# Designing a minibinder for a putative ArsR family regulator

The target is a putative ArsR family transcriptional regulator (modular protein) from Alphaproteobacteria.

Target sequence: MTAVPRPIVGDTPSPALNGAEAVAALAALGNPTRLHAFRLIVGAAGDGVNVGTLQAMLDTPASTLNHHLNTLVRAGLVRQHRHGREILNLVEAPRVAALAQFLQALTPAADHRFGNLPQD

Starting binder: SEREEFERLKRELADAIESGDPRRMTEAERRLEEFLRRVTGDPEEAKILASIYFIIAYGRVLEARQ

Predicted starting complex, target first:
């Protein structure tokens, strides 16, 4: 019995997520400040965003932000890359795409729930 | 109608993500969350669903870039 999914090691992306991996990724996004940080990193696309810029935009203490970023990194949603004297945060696009595919497979019920409302 | 509003809000969210503008993304997600709060009557469920649709929309943008 394999109780815990194996985390991705290095730069090898997971092509699909199982349920346990998806739950872990969603748990990582289940904090409002952490989700806001993730959205800012999404907006930076391939350029990434350094910790100082994130801190200024989120108006949060550095230690709190670092904890949130570490949580996102451990979940495989964000990677950190040293660029000169900065650490840039970037989205792990393959992991997020896999999460999106997992969620799309589950959301027909949610879309059905709203799509079945009567039209006037 | 509510269905038409939902589809519009999801489309606006995808457009905001594609633009890369954090202010547009935040506003689009807020509008979607507000809509979901109205239709579900549950603020916590609305937050979760808005996050899910954000991830789905972002996934579609990533796939389109392939």
């Amino acid at each position: 019995m394999t109780a815990v999914p194996r985390p991705i090691v290095g730069d090898t992306p997971s092509p699909a997520l199982n349920g346990a991996e998806a739950v872990a990724a969603l748990a990582a996004l289940g904090n409002p400040t952490r989700l806001h940080a993730f959205r800012l990193i999404v907006g930076a696309a391939g350029d990434g965003v350094n910790v100082g810029t994130l801190q200024a935009m989120l108006d949060t203490p550095a230690s709190t932000l670092n904890h949130h970023l570490n949580t996102l990194v451990r979940a495989g949603l964000v990677r950190q890359h040293r660029h000169g004297r900065e650490i840039l945060n970037l989205v792990e696009a393959p992991r997020v795409a896999a999460l999106a595919q997992f969620l799309q497979a589950l959301t027909p019920a949610a879309d059905h729930r709203f799509g079945n409302l009567p039209q006037d | 109608s509510e269905r038409e509003e939902f589809e519009r809000l999801k489309r606006e969210l995808a457009d905001a993500i594609e633009s890369g503008d954090p202010r547009r993304m935040t506003e689009a997600e807020r509008r979607l969350e507000e809509f979901l709060r109205r239709v579900t009557g549950d603020p916590e469920e609305a937050k979760i669903l808005a996050s899910i649709y954000f991830i789905i929309a972002y996934g579609r943008v990533l796939e389109a870039r392939q």

All structures and binding outcomes here are computed predictions, and none has been tested by experiment.

## The hydrophobic patch and the Phe114 edge

In round 1, the p.Glu2Val/Arg3Val/Thr40Trp/Ile55Trp mutation is predicted to severely compromise affinity. In the starting design, which is the current lead, binder Ile55 nestles among target Leu29, Phe38, Leu99, Ala100 and Leu103, while Arg3 meets target Gly115 and Thr40 meets target Phe114. The variant cannot be placed reliably. Tryptophan may overfill the hydrophobic patch, though any of the swaps could contribute.

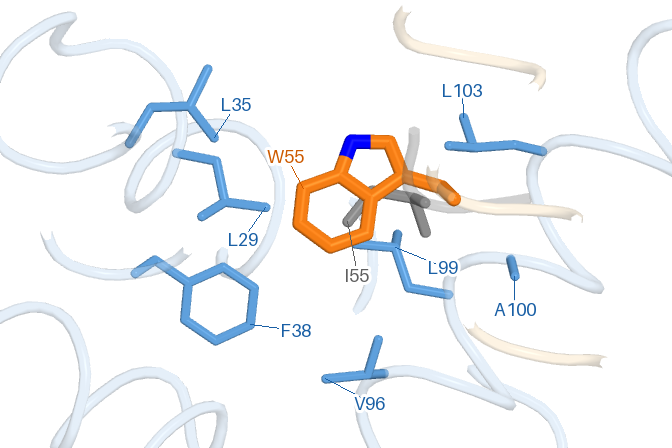
The p.Ile55Trp swap near target Leu29, Phe38 and Leu103, with the old side chain gray, the new one orange and target residues blue. Dashes in these pictures mark polar contacts in a single prediction; only those that persist from model to model count as bonds in the text.

The bottom line on round 2, p.Leu36Phe/Thr40Gln, is poorer predicted binding. Both original side chains, on the binder's second helix, lean against target Phe114. Larger replacements might crowd that ring, but the new arrangement is uncertain.

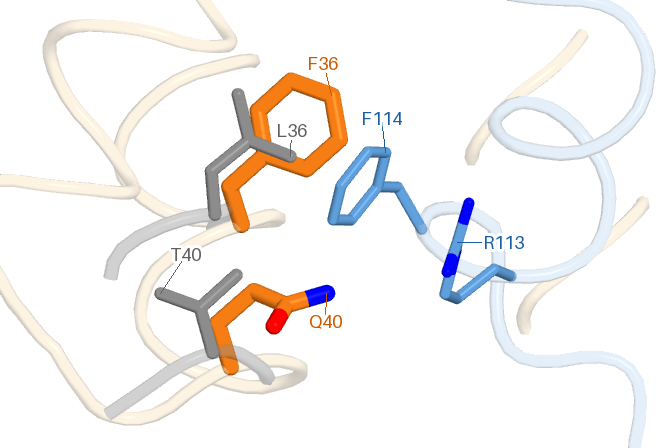
The p.Leu36Phe/Thr40Gln swaps beside target Arg113 and Phe114.

Round 3, p.Glu2Met/Arg3Gln/Leu49Ile/Tyr53Arg, is annotated as strongly affinity-reducing in the prediction. Binder Leu49 rests on target Phe114, and Tyr53 both lies against and hydrogen-bonds to target Asp111. Arginine could pair with aspartate in principle, yet no dependable complex emerges.

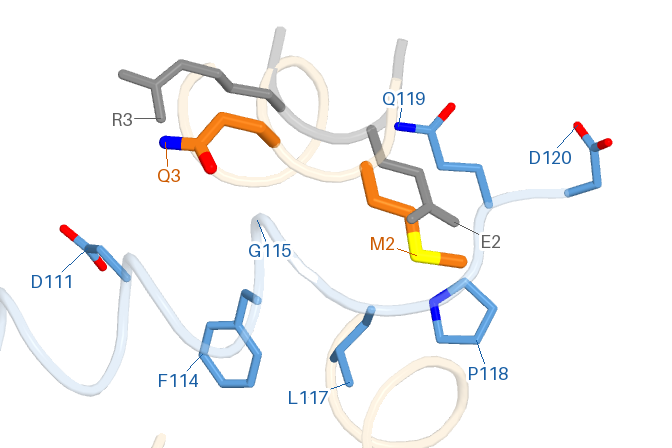
The p.Glu2Met/Arg3Gln swaps near target Asp111, Phe114 and Gly115.

In round 4, the complex bearing p.Arg3Ile/Leu49Tyr/Ile56Val is predicted to be looser than with the current lead. Binder Ile56 spans target Leu103, Gln104 and Thr107, and valine has less reach. The partners of target Gly115 and Phe114 change too, and the unresolved docking leaves the cause open.

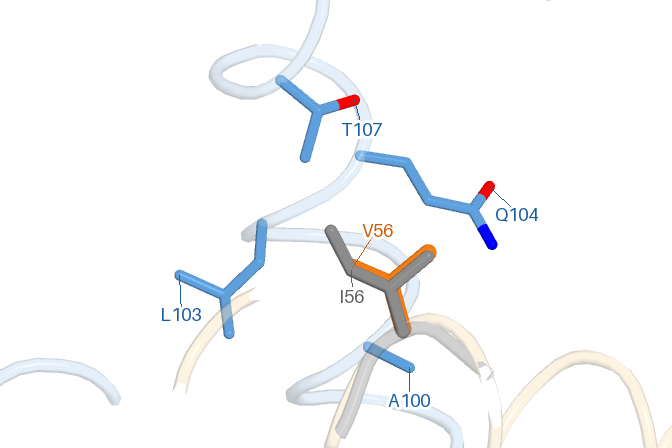
The p.Ile56Val swap facing target Leu103, Gln104 and Thr107.

## The surface around Val42 and Arg39

Round 5, p.Tyr58Leu/Leu62Gln, is predicted to be unfavorable for binding. On the binder's third helix, Tyr58 covers target Val42, Val91 and Val96, and Leu62 meets target Ala93. Polar glutamine may suit this greasy surface poorly, although there is no trustworthy geometry to check.

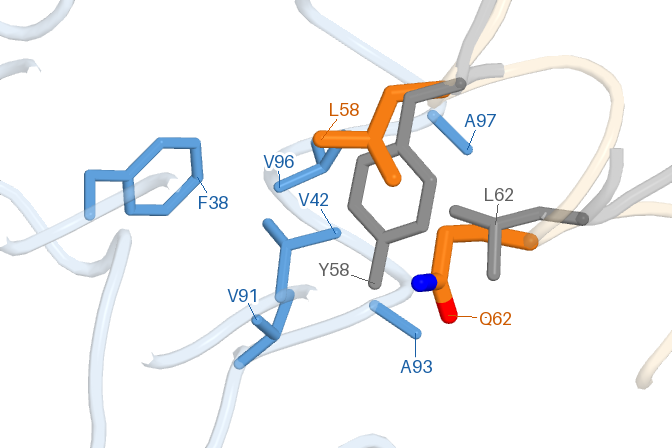
The p.Tyr58Leu/Leu62Gln swaps near target Val42, Val91, Ala93 and Val96.

In round 6, the p.Met25Ile/Phe54Met/Ile55Trp mutation is expected to weaken affinity sharply. Binder Met25 and Phe54 share target Val42, and Phe54 also lies along target Arg39. Tryptophan at 55 again accompanies an unplaceable binder, which suggests limited room without proving it.

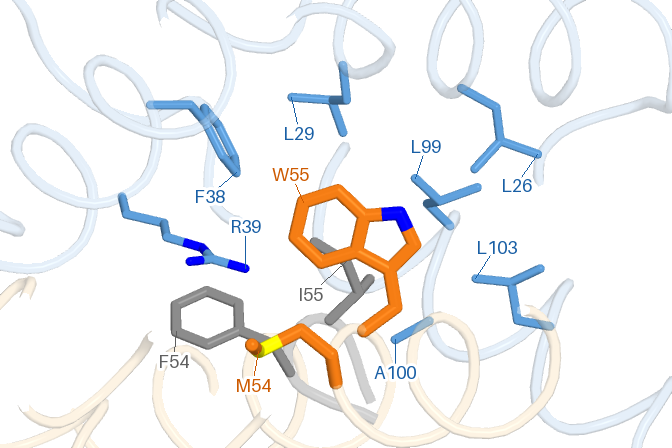
The p.Phe54Met/Ile55Trp swaps among target Leu29, Phe38, Arg39 and Leu103.

For round 7, p.Glu2Tyr/Tyr58Arg/Arg60Gln/Glu63Arg, the bottom line is much poorer predicted binding. The swaps put a charge where binder Tyr58 meets the target's valines, and replace Glu63, which hydrogen-bonds to target Gln101. Burying arginine is usually costly and may help explain why docking is unreliable.

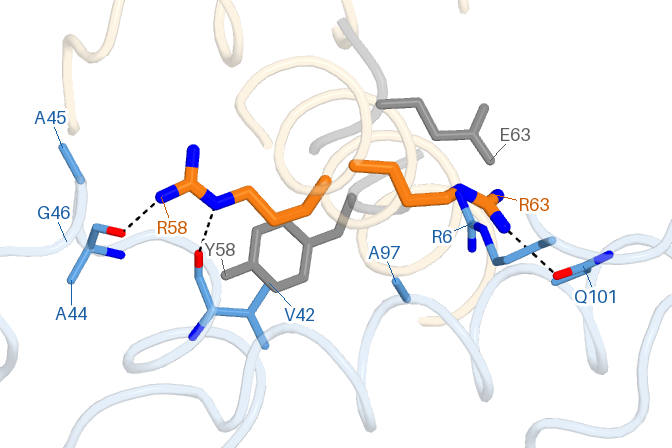
The p.Tyr58Arg/Glu63Arg swaps near target Val42, Ala45 and Gln101.

The prediction marks round 8, p.Arg3Gln/Phe6Arg/Met25Phe/Thr40Arg, as strongly affinity-reducing. Binder Phe6 and Thr40 both contact target Phe114, and Met25 contacts target Val42. Two arginines plausibly spoil the ring's largely nonpolar surroundings, but the variant's own contacts are unknown.

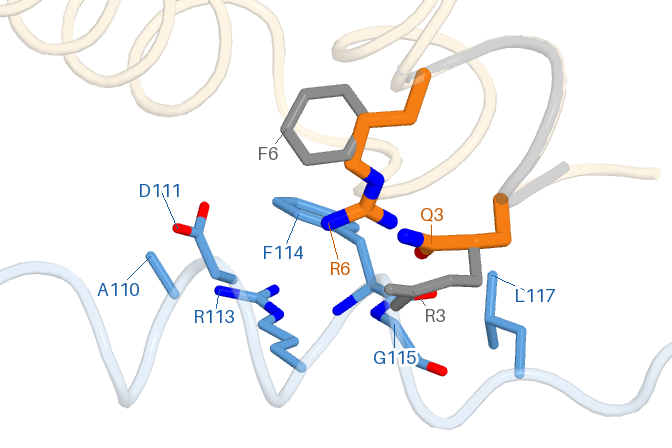
The p.Arg3Gln/Phe6Arg swaps, laid onto the earlier design's pose, near target Phe114 and Gly115.

In round 9, the complex with p.Glu2Tyr/Glu29Asn/Arg60Tyr/Leu62Ile is modelled as far looser than with the current lead. Binder Glu29 forms a salt bridge with target Arg39, and the shorter asparagine may not reach it. With three other swaps and no settled placement, this remains conjecture.

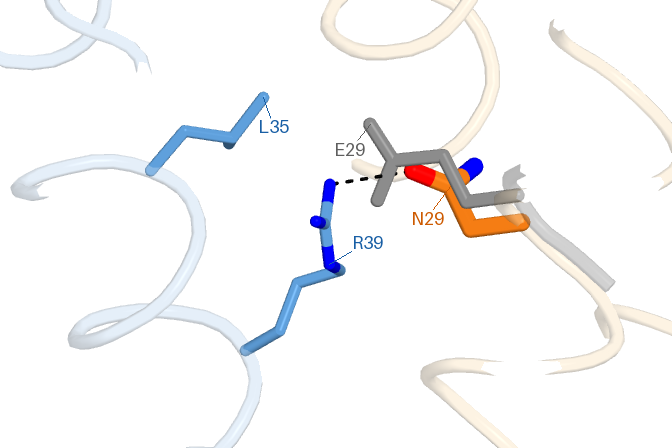
The p.Glu29Asn swap beside target Leu35 and Arg39.

## The stretch from Leu35 to Asp111

Round 10, p.Lys10Asn/Ser51Tyr/Ile52Val/Glu63Ser, is predicted to be highly unfavorable for binding. It replaces binder Lys10, which pairs with target Asp111, and Glu63, the partner of target Gln101. It also shortens Ile52 at target Leu103 and puts a large ring where Ser51 only grazes target Leu35. No credible structure separates these effects.

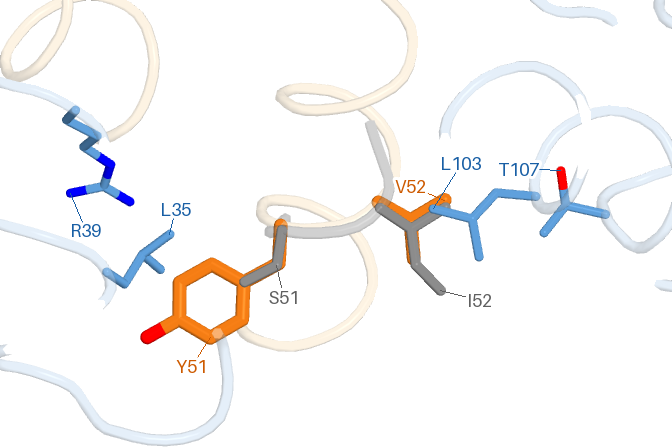
The p.Ser51Tyr/Ile52Val swaps near target Leu35 and Leu103.

In round 11, the p.Glu45Leu/Ser51Leu/Ile52Lys mutation is predicted to boost affinity. Binder Leu51 fits against target Leu29 and Leu35, a surface that serine hardly used. Lys52 keeps the contact with target Leu103 while adding a hydrogen bond to Thr107 and a salt bridge to Asp111: lysine offers both a hydrocarbon stem and a charged tip. These gains apparently outweigh the losses, which include the bonds from binder positions 45 and 63 to target Arg113 and Gln101. This variant becomes the current lead.

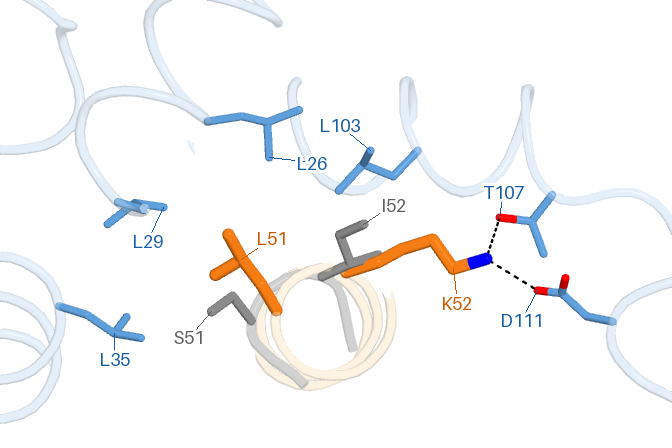
The p.Ser51Leu/Ile52Lys swaps with target Leu29, Leu35, Leu103, Thr107 and Asp111.

The bottom line on round 12, p.Glu29Gln/Ile55Val, is improved predicted binding. Binder Gln29 trades the salt bridge to target Arg39 for a hydrogen bond. Val55 lets go of target Leu29 but retains Leu99, Ala100 and Leu103. With binder Leu51 now covering Leu29, a smaller neighbor may fit more comfortably, though the contacts alone do not explain the gain. Both swaps are carried forward.

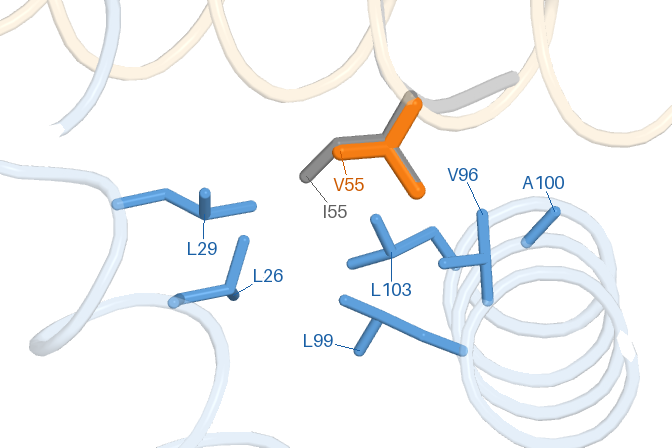
The p.Ile55Val swap near target Leu29, Leu99, Ala100 and Leu103.

## The binder's third helix and its neighbors

Round 13, p.Phe6Arg/Lys10Gln/Tyr58Phe/Arg60Asn, is annotated as strongly affinity-reducing in the model. Of these binder residues, only Tyr58 is well engaged in the current lead, against target Phe38, Val42, Val91 and Val96. Phenylalanine merely lacks its hydroxyl, so the old contacts give little reason for the loss of a defined binding mode.

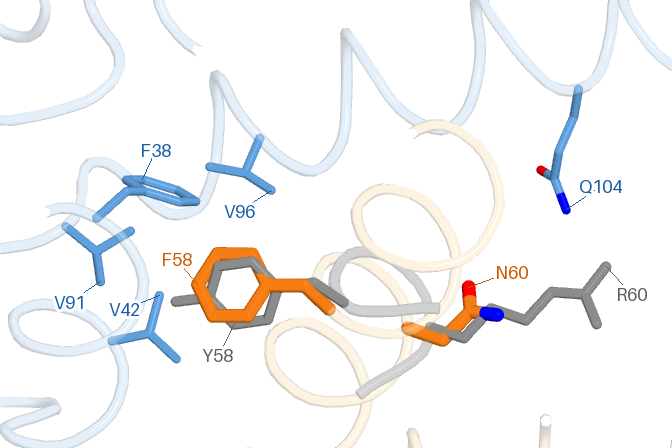
The p.Tyr58Phe/Arg60Asn swaps near target Phe38, Val42, Val96 and Gln104.

In round 14, the complex carrying p.Glu7Lys/Gly20Tyr/Leu36Met/Ile56Tyr is expected to be much looser than with the current lead. Binder Ile56 sits against target Leu103 and Gln104, where tyrosine may be too bulky. Replacing Gly20, close to target Gly43, could also strain the binder's loop. The uncertain placement confirms neither idea.

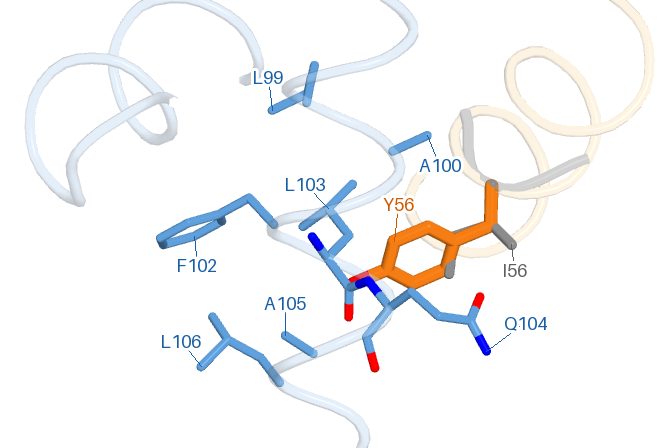
The p.Ile56Tyr swap, laid onto the earlier design's pose, near target Ala100, Leu103 and Gln104.

Round 15, p.Lys10Arg/Gly59Ala, is predicted to be favorable for binding. Binder position 10 has no lasting target contact before or after. Gly59 just brushes target Ala100, whereas alanine also skims Val96 and Ala97, and binder Ile56 shifts from target Leu103 to Ala100. The added methyl may fill a shallow gap and steady the helix. Both swaps join the current lead.

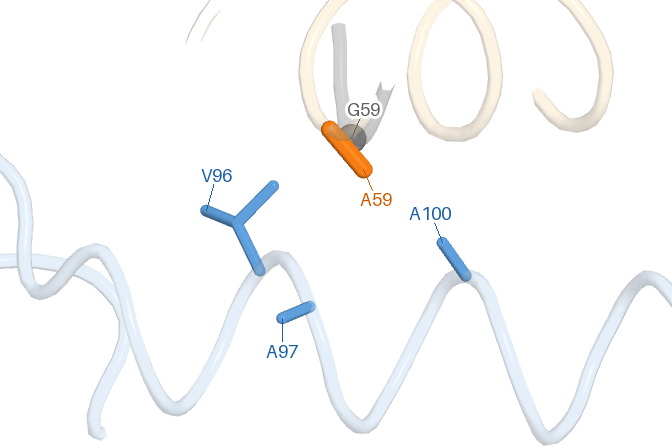
The p.Gly59Ala swap opposite target Val96, Ala97 and Ala100.

In round 16, the p.Met25Ile/Phe54Tyr/Arg60Glu mutation is predicted to compromise affinity heavily. Binder Phe54 lies against target Phe38 and Arg39, and Met25 against Arg39 and Val42. A buried hydroxyl or a branched side chain might disturb this cluster, but no convincing complex is available to tell.

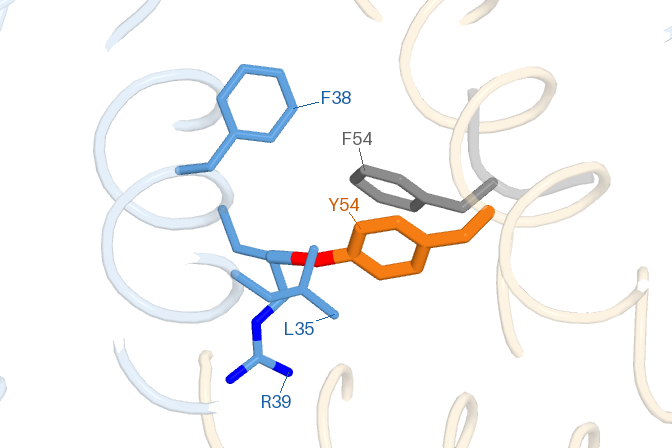
The p.Phe54Tyr swap beside target Leu35, Phe38 and Arg39.

## The target's leucines and valines

For round 17, p.Arg10Glu/Gln29Ser/Leu51Asp, the bottom line is far poorer predicted binding. Binder Leu51 is surrounded by target Leu26, Leu29 and Leu35, a setting that offers aspartate no charged partner. Serine at binder position 29 may also fall short of target Arg39. The variant finds no well-defined position.

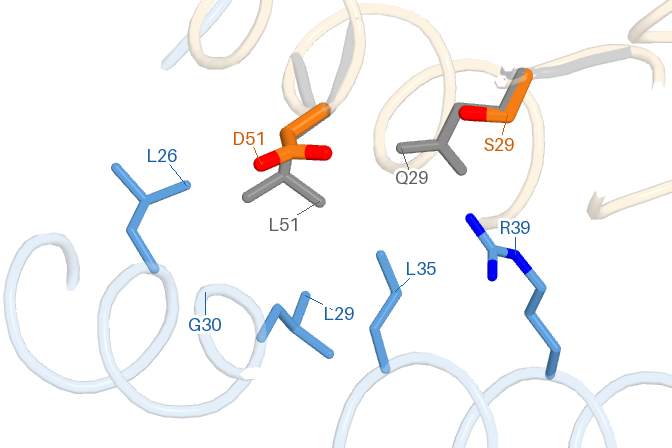
The p.Gln29Ser/Leu51Asp swaps, laid onto the earlier design's pose, near target Leu26, Leu29, Leu35 and Arg39.

The model labels round 18, p.Phe6Tyr/Phe35Tyr/Leu51Val, strongly affinity-reducing. Both binder phenylalanines contact target Phe114, and neither tyrosine does so steadily. Val51 keeps target Leu29 but loses Leu26 and Leu35. Chemically modest swaps thus thin two hydrophobic clusters at once, and either loss could matter.

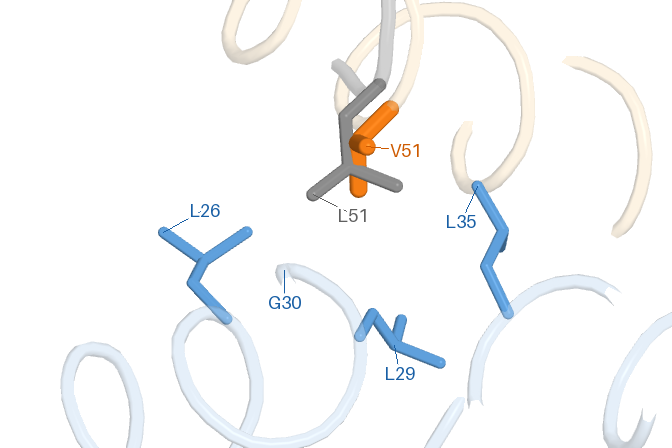
The p.Leu51Val swap near target Leu26, Leu29 and Leu35.

In round 19, the complex bearing p.Glu2Asp/Ile17Val/Asp21Ser/Tyr58Ala is predicted to be tighter than with the current lead. Binder Ala58 gives up tyrosine's broad contact and only grazes target Val42 and Val96, while the other swapped positions touch little or nothing. Elsewhere, binder Thr26 gains a hydrogen bond to target His36, Phe54 reaches target Leu35, and Ala59 settles onto target Val96. Binder Met25 loses target Val42, and Leu51 loses target Leu26. Removing the ring may let the helices reseat, though no swap is isolated. All four are kept.

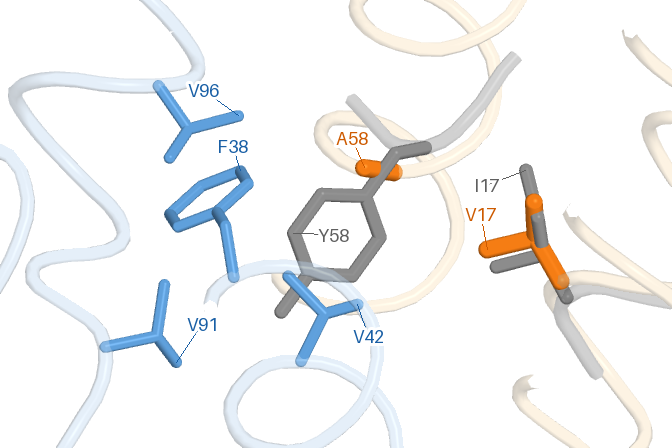
The p.Ile17Val/Tyr58Ala swaps near target Phe38, Val42, Val91 and Val96.

## What the predictions favor

The best design overall combines the swaps of rounds 11, 12, 15 and 19. Its interface is confidently modelled, and it is predicted to bind far better than the start.

Final binder: SDREEFERLRRELADAVESGSPRRMTEAQRRLEEFLRRVTGDPELAKILALKYFVIAAARVLEARQ

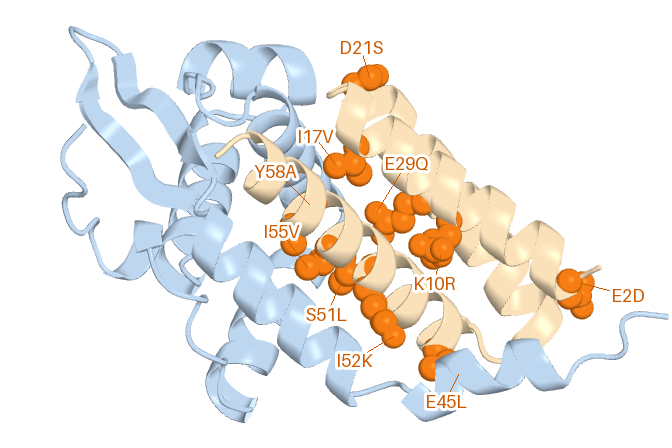
The final complex, with the target pale blue, the binder pale orange and side chains that differ from the start shown as orange spheres.

Because swaps always come in groups, each preference is an inference. The predictions favor a third helix with closely fitted hydrophobic side chains: leucine at 51 for target Leu29 and Leu35, phenylalanine at 54 for Leu35, Phe38 and Arg39, and valine at 55 for Leu99, Ala100 and Leu103. Further along, they favor isoleucine at 56 against target Gln104, small alanines at 58 and 59 near Val96, and leucine at 62 against Ala45, Val91, Ala93 and Val96.

Polar groups are favored where they reach a partner. Binder Lys52 bonds to target Thr107 and Asp111, Tyr53 to Asp111, Gln29 to Arg39, and Thr26 to His36 and Arg39. Nonpolar binder residues complete the rim, with Pro22 and Met25 at target Arg39, Leu49 at Thr107 and Ala110, and Leu36 and Val39 at Phe114.

The predictions argue against large rings at binder positions 51, 55 and 56, shortening Leu51 or Gln29, placing charges against the target's leucines and valines, and making the partners of target Phe114 more polar.